Mutational series of a nanobody against Giardia ribosomal protein S12

The target was ribosomal protein S12 from Giardia.

Target sequence: MADTTRENFLKETFKRIHNMDGLVTGHRQVFKYLERKRAKICFLASDCEEKQYADIVECLCKEYKVHLCKKFTRRTLGELTGQVRCLADSDKIIKVVPASACVIHNFVGMSSGDVDSFLTKLDEQ

Starting nanobody, numbered sequentially along the chain: EVQLVESGGGVVQPGRSLRLSCAASGFTFSEIAMHWVRQAPGKGLEWIGNILPSGTANYNPSLKSLVTISRDDSTNTLYLQMNSLRAEDTAIYYCARYIFDKRTNDLFMYWGKGTLVTVSS

Backbone model:
């Protein structure tokens, strides 16, 4: 019950951020935003197979004090970042492209309360 | 205006326990996840853990058995219970929260002035 509510909240929040161009995905973009100190939150897939990349991302997040979330799989990040194909005229997902990492770099259109709630939901179980 | 004031630090003997407090004001404390961090002399910041509005706490795995975080939303107070203190626990202890500044689009950790804990014979 709580997992379904949390999951829906997270999906809707990522969608809001994505629609306002606050989300980047992919190894190159994530590294670019981290290196240039533009990242506010970084997500690294729990099942990221590229250890050297993962180590670099973790190091940069620590150095630049970027919030790092490692609790989502590549499939879940693909879903959250909108890397999906749906059945026509429906919200039914028929394909998910996995994502190894993504960055949120702005929260345009969100209140402080919205961001506080989002951070809390990320840390829930 | 957000304010966080830590207290309860001091000199304590190894093996003893100590409870730190953090008085919060200027925001709706009951709705905000709160954090404890510390900084030992010559070291970087170390995250101790947090506690969510629900009362659920998450801990740094290396400290999990040594600390307990609690909150009292009726008094806007955050607590850190530390047990079996050792010399390496000597540090300035800070309570903290994340703040999103909509005007600058910045998300940053805000912390108080800290309270010094010295573990010494």
């Amino acid at each position: 019950m709580a997992d379904t509510t949390r999951e829906n909240f997270l999906k809707e929040t990522f969608k809001r951020i994505h629609n306002m161009d606050g989300l980047v995905t992919g190894h190159r973009q994530v590294f670019k935003y981290l290196e240039r100190k533009r990242a506010k939150i970084c997500f690294l897939a729990s099942d990221c197979e590229e250890k050297q990349y993962a180590d670099i991302v973790e190091c940069l997040c620590k150095e630049y004090k970027v919030h790092l979330c490692k609790k989502f799989t590549r499939r879940t990040l693909g879903e959250l970042t909108g890397q999906v194909r749906c059945l026509a005229d429906s919200d039914k997902i028929i394909k998910v492209v996995p994502a190894s990492a993504c960055v949120i770099h702005n929260f345009v259109g969100m209140s402080s309360g919205d961001v506080d709630s989002f951070l809390t939901k990320l840390d829930e179980q | 205006e957000v304010q966080l004031v830590e207290s309860g630090g001091g000199v304590v003997q190894p093996g003893r326990s100590l409870r730190l407090s953090c008085a919060a004001s200027g925001f709706t404390f009951s709705e905000i996840a709160m954090h404890w961090v510390r900084q030992a002399p010559g070291k970087g910041l170390e995250w101790i853990g947090n506690i969510l509005p629900s009362g659920t706490a998450n801990y740094n795995p290396s400290l999990k058995s040594l600390v307990t975080i609690s909150r009292d939303d009726s008094t806007n107070t955050l607590y850190l219970q530390m047990n079996s203190l050792r010399a390496e626990d000597t540090a300035i202890y800070y309570c903290a929260r994340y703040i999103f500044d909509k005007r600058t689009n910045d998300l940053f950790m805000y912390w108080g002035k800290g309270t010094l804990v010295t573990v010494s014979s």

All structures and binding outcomes described here were predicted computationally, and none was measured.

In trial 1, Ile32Leu + Leu107Tyr scored below the starting design, which served as the baseline. Binder Ile32, in CDR1, had rested against target Asp116, while binder Leu107, in CDR3, lay against the hydrophobic target residues Ile41, Phe107 and Leu119. The variant could not be placed reliably on the target. A larger, more polar tyrosine may have fitted that patch poorly, but its effect could not be separated from the altered branching at position 32.

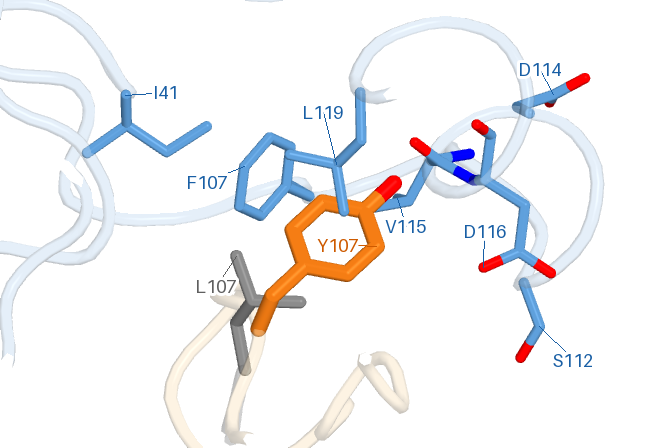
Leu107Tyr is overlaid on the baseline pose, with the old side chain in gray, the new one in orange and target residues, including Ile41, Phe107 and Leu119, in blue. Here and below, any dashes link polar atoms that lie close in one sampled model; the description keeps to bonds found in a majority of the models.

Trial 2 introduced Leu52His in CDR2, and the variant was predicted to bind more weakly. The leucine had packed against target Asp123 and Glu124, where a helix gives way to the terminal loop. No dependable pose emerged for the histidine. Even acidic residues offer methylene groups for packing, and leucine may have covered these better than a polar ring could.

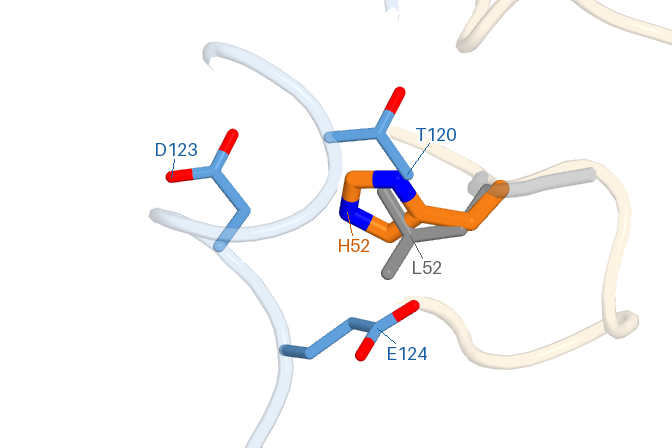
Leu52His is overlaid on the baseline pose beside target Thr120, Asp123 and Glu124.

Asn58Lys + Asn105Gly, in trial 3, was disfavored by the calculation. Binder Asn58 in CDR2 had hydrogen-bonded to target Gln125. Binder Asn105 in CDR3 had bonded to the backbone of target His105 and Phe107 while lying against Asn106. The variant's binding mode was uncertain. Glycine has no side chain to make such bonds and lysine has a different reach, so either mutation could have contributed.

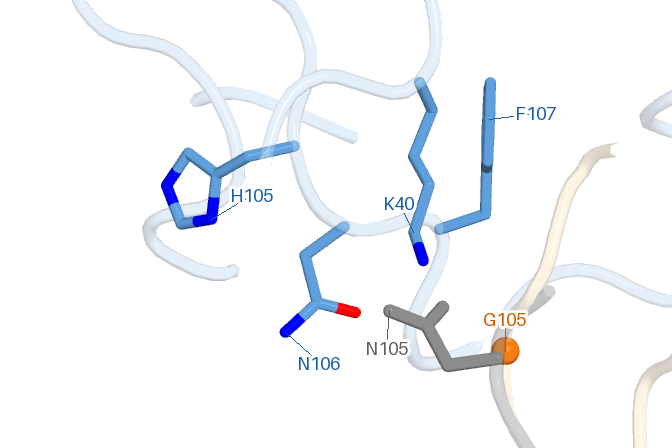
Asn105Gly is shown with target Lys40, His105, Asn106 and Phe107.

Trial 4 combined Asn105Asp + Asp106Glu in CDR3 and scored below the baseline. Alongside the bonds from Asn105 to the target backbone, binder Asp106 had formed a salt bridge with target Lys40. The new contacts could not be assigned. Aspartate keeps the shape of asparagine but cannot donate a hydrogen bond to a backbone carbonyl, and glutamate carries its charge farther out than aspartate. Either difference might have disturbed the loop's fit.

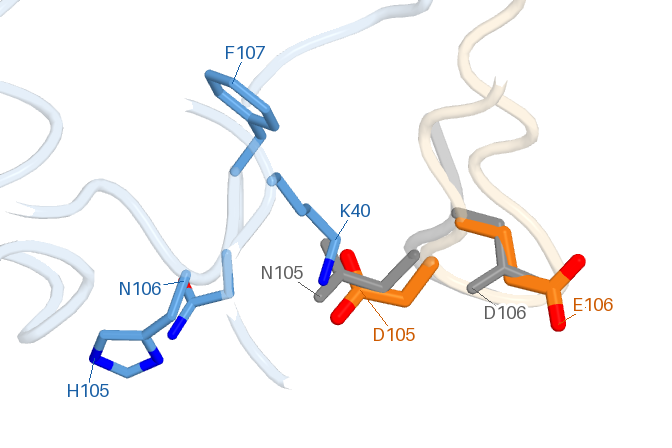
Asn105Asp + Asp106Glu is shown with target Lys40, His105, Asn106 and Phe107.

With Tyr98Ser, in trial 5, predicted binding was weaker. This CDR3 tyrosine had leaned on Leu119 in the target helix. Serine retains a hydroxyl but lacks the ring, so lost hydrophobic packing was a plausible cause, although there was no trustworthy pose to confirm it.

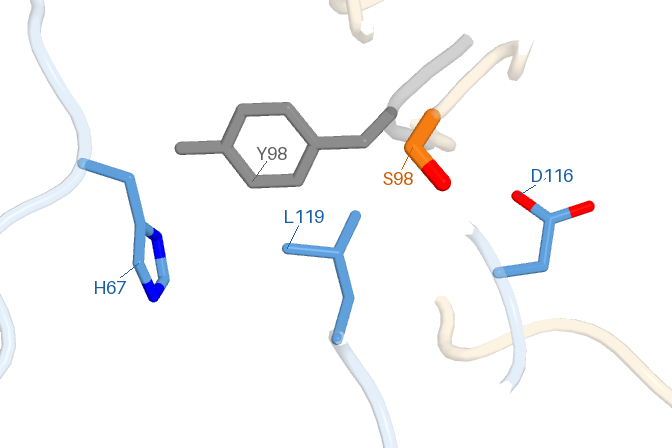
Tyr98Ser is overlaid on the baseline pose near target His67, Asp116 and Leu119.

In trial 6, Pro53Asp in CDR2 was disfavored. The proline had only grazed target Thr120, and the variant's placement was unresolved, so the contacts explained little. Proline may have helped hold the loop's shape, or an added negative charge may have been unwelcome near an acidic stretch of the target.

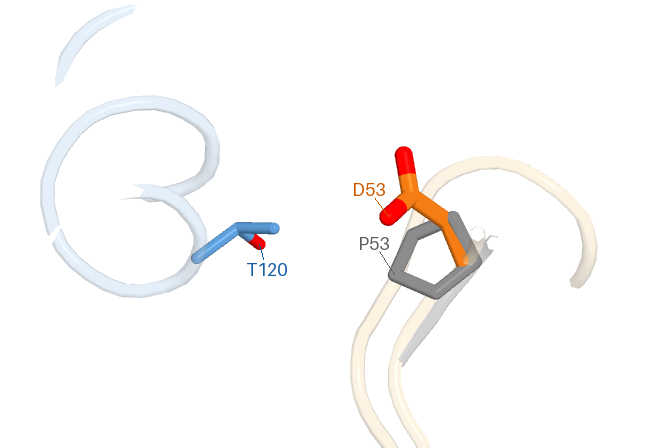
Pro53Asp is overlaid on the baseline pose next to target Thr120.

Phe100Tyr, the CDR3 mutation of trial 7, was predicted to bind far more tightly and became the baseline. Like the phenylalanine, the tyrosine packed against target Phe107 and Val115 and hydrogen-bonded through its backbone to Ser112. These unchanged contacts did not explain the large gain. The hydroxyl may have suited the polar edge of the patch while the ring preserved the packing, but no partner for it was identified.

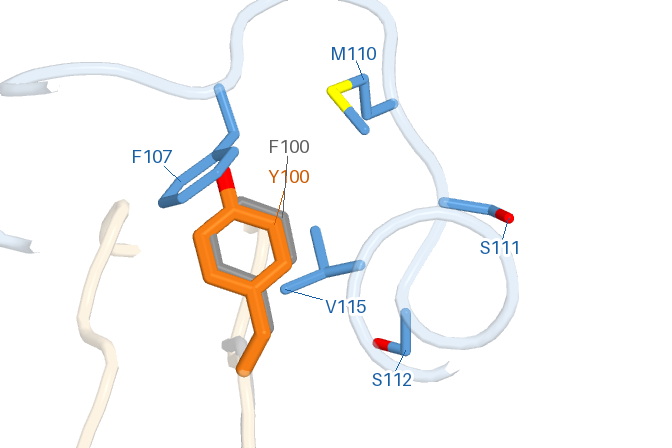
Phe100Tyr is shown with target Phe107, Met110, Ser111, Ser112 and Val115.

Trial 8 added Thr56Ser in CDR2, which scored above the baseline. Neither residue made a persistent contact with the target, so the interface offered no direct explanation. Removing the methyl group may have eased the loop's conformation. The baseline now carried Thr56Ser + Phe100Tyr.

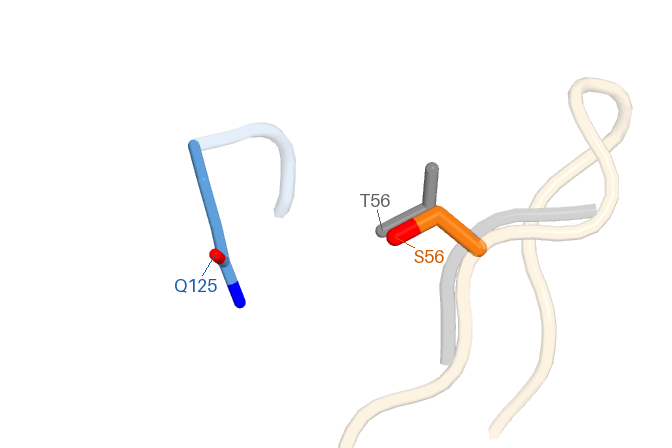
Thr56Ser is shown with target Gln125.

In trial 9, Arg97Asn was strongly disfavored by the calculation. This CDR3 arginine had formed a salt bridge with Asp116 on the target helix, and the variant had no well-defined pose. A short, neutral asparagine probably lacked both the reach and the charge to replace it.

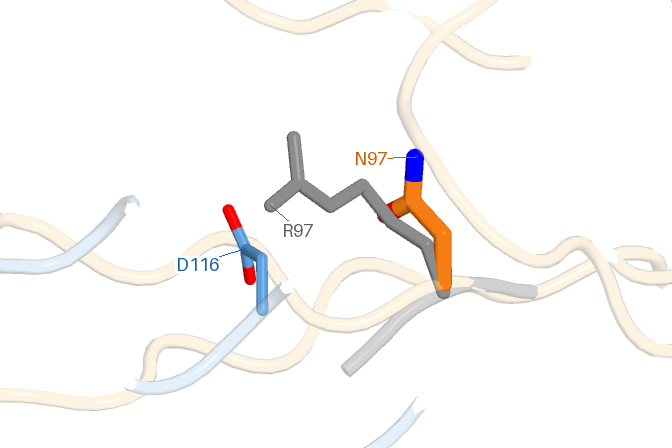
Arg97Asn is overlaid on the baseline pose opposite target Asp116.

Asn105Tyr, in trial 10, scored far below the baseline. Binder Asn105 had bonded through its own backbone to target Lys40 and through its side chain to the backbone of target His105 and Phe107, while packing against Asn106. The tyrosine variant could not be positioned with confidence. A small amide can pair closely with an exposed backbone, an arrangement that a bulky ring was unlikely to reproduce.

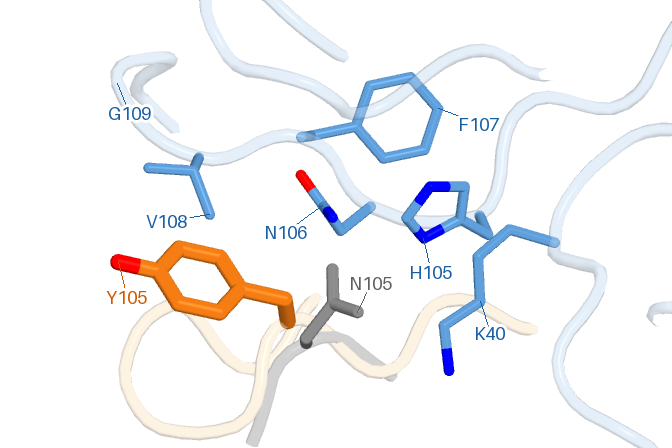
Asn105Tyr is shown with target Lys40 and the stretch from His105 to Gly109.

Trial 11 placed Asn50Arg in CDR2, and the variant was predicted to bind much more weakly. The asparagine had hydrogen-bonded to target Asp123. Arginine could in principle pair with that carboxylate, but no reliable complex was obtained. Its length may have been excessive for a gap that asparagine already spanned, despite the complementary charge.

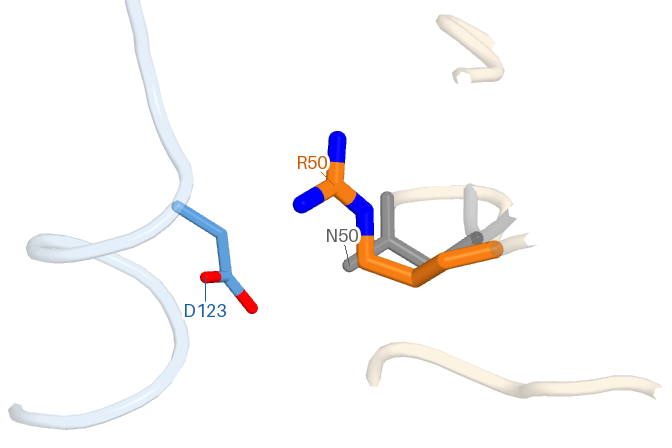
Asn50Arg is shown with target Asp123.

In trial 12, Leu52Arg + Asn58Ser was heavily disfavored. Binder Leu52 had lain against target Asp123 and Glu124, and binder Asn58 had hydrogen-bonded to target Gln125 and the backbone of Asp123. The variant's contacts were indeterminate. As with histidine in trial 2, a polar residue at position 52 may have sacrificed packing, while serine may have been too short at position 58. The trial did not distinguish these possibilities.

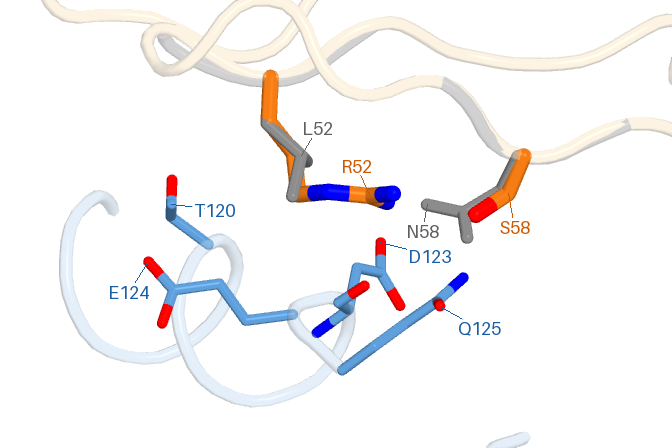
Leu52Arg + Asn58Ser is overlaid on the baseline pose with target Thr120, Asp123, Glu124 and Gln125.

Trial 13, Lys102Gly + Asn105His in CDR3, scored far below the baseline. Binder Lys102 had brushed target Met110, whereas the glycine made no lasting contact. The histidine packed against target Val108 and lost the asparagine's hydrogen bonds to target Lys40, His105 and Phe107. Elsewhere, binder Tyr100 gained a bond to the backbone of target Phe107 and packing against Ser111, and binder Leu107 met target Lys40. These additions evidently did not compensate. Loss of the asparagine's bonds fitted the other results at position 105, although flexibility from the glycine could also have mattered.

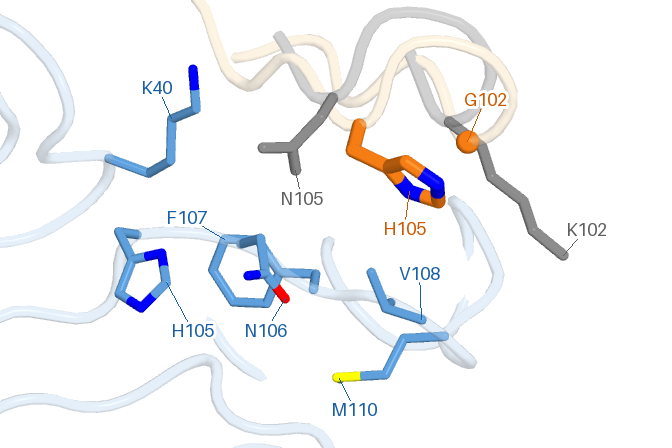
Lys102Gly + Asn105His is shown with target Lys40, His105, Asn106, Phe107, Val108 and Met110.

With Tyr100Met, in trial 14, predicted binding was much weaker. The tyrosine had sat against target Phe107 and Val115, with its backbone bonded to Ser112, and the methionine variant had no settled placement. Methionine is hydrophobic but flexible, which suggested that this patch needed the flat, rigid surface of a ring.

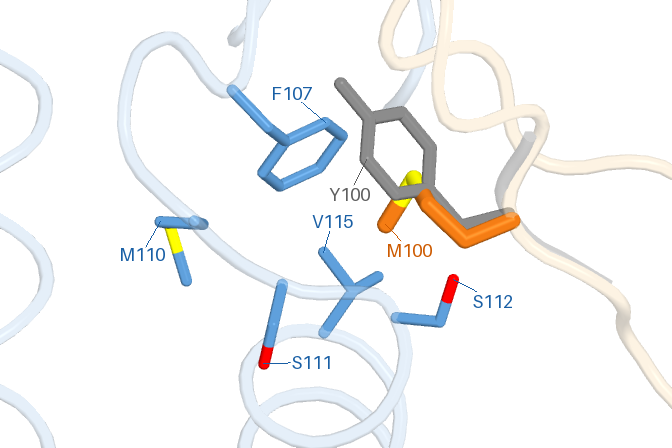
Tyr100Met is overlaid on the baseline pose near target Phe107, Ser112 and Val115.

Asn50Trp + Asn58Tyr, in trial 15, was strongly disfavored. These CDR2 asparagines had supplied hydrogen bonds to target Asp123 and Gln125. No credible pose showed where the aromatic replacements went. They may have crowded the end of the target helix and removed polar pairing, though neither was tested alone.

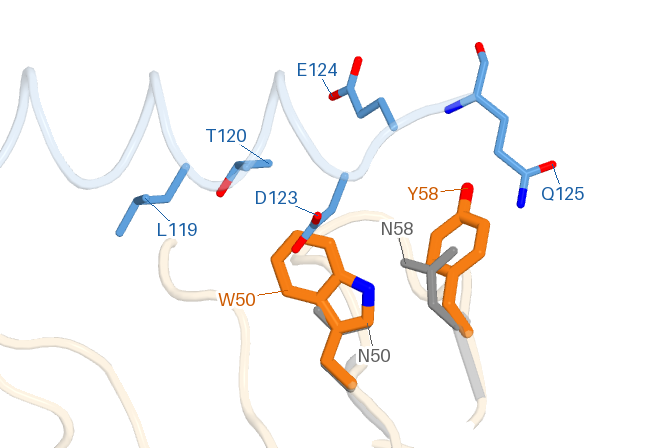
Asn50Trp + Asn58Tyr is overlaid on the baseline pose with target Leu119, Thr120, Asp123, Glu124 and Gln125.

In trial 16, Tyr100Leu was predicted to bind far more weakly. The pose was too uncertain to show whether leucine retained the tyrosine's packing against target Phe107 and Val115. Together with the methionine result, this implied that hydrophobicity alone was insufficient. Aromaticity was not the whole explanation either, since phenylalanine had also scored far below tyrosine.

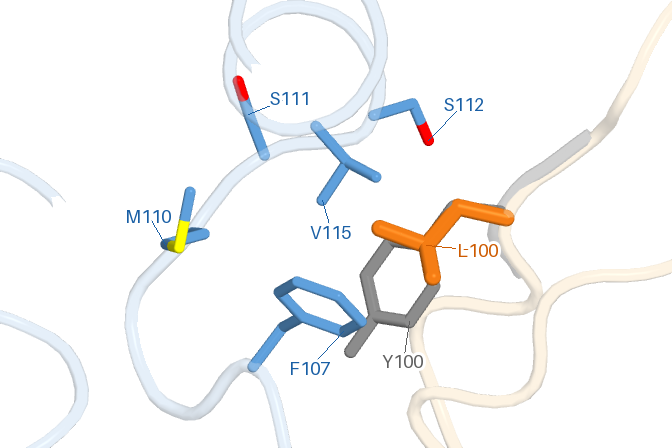
Tyr100Leu is overlaid on the baseline pose near target Phe107, Ser112 and Val115.

Trial 17 combined Ala33Thr + Lys102Pro and scored above the baseline, so both mutations were kept. In CDR1, Ala33 had made only glancing contact with target Thr120, whereas the threonine hydrogen-bonded to it. In CDR3, the proline kept the lysine's light touch on target Met110 and also skimmed Ser112. The new bond may have secured the helix against the binder, and proline may have stiffened CDR3, but the gain could not be assigned to either alone.

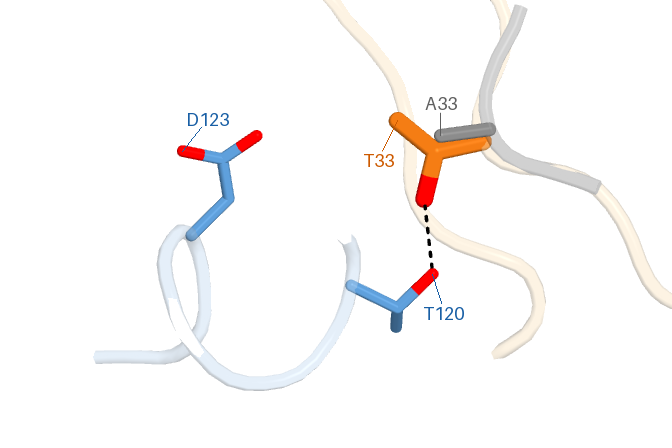
Ala33Thr is shown with target Thr120 and Asp123.

The best design of the series carried Ala33Thr + Thr56Ser + Phe100Tyr + Lys102Pro. It was predicted to bind far more tightly than the starting design, and its interface was modelled with confidence.

Final sequence: EVQLVESGGGVVQPGRSLRLSCAASGFTFSEITMHWVRQAPGKGLEWIGNILPSGSANYNPSLKSLVTISRDDSTNTLYLQMNSLRAEDTAIYYCARYIYDPRTNDLFMYWGKGTLVTVSS

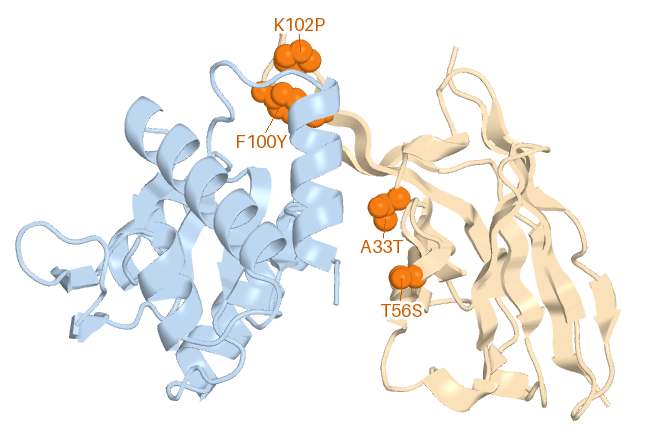
The whole final complex is shown with the target in pale blue, the binder in pale orange and the side chains that differ from the start as orange spheres.

Overall, the predictions favored a binder that followed the target's C-terminal helix with closely sized side chains. At target Asp116, this meant a long, positive Arg97 for the salt bridge, with Ile32 packing alongside. The aromatic binder Tyr98 covered target Leu119 and, in the final complex, also packed against and hydrogen-bonded to His67. Target Thr120 took a hydrogen bond from the small binder Thr33 and packing from Pro53 and Leu52, with the leucine extending over target Asp123 and Glu124. The short amides of binder Asn50 and Asn58 bonded to target Asp123, the latter to its backbone.

At the adjoining target loop, the predictions favored tyrosine at binder position 100, against target Phe107 and Val115, and asparagine at position 105, bonded to target Lys40 and the backbone of His105 and Phe107. Binder Ser56 and Pro102 were retained with little or no direct contact. The roles of binder Asp106 and Leu107 were less certain, because neither was mutated alone and their early contacts were not among those of the final interface. The calculations argued against nonaromatic residues at position 100, replacement of Asn105, shortening of Arg97 or Tyr98, and aspartate at position 53. They also disfavored variants with bulky or basic replacements at positions 50, 52 and 58, despite the acidic target surface nearby.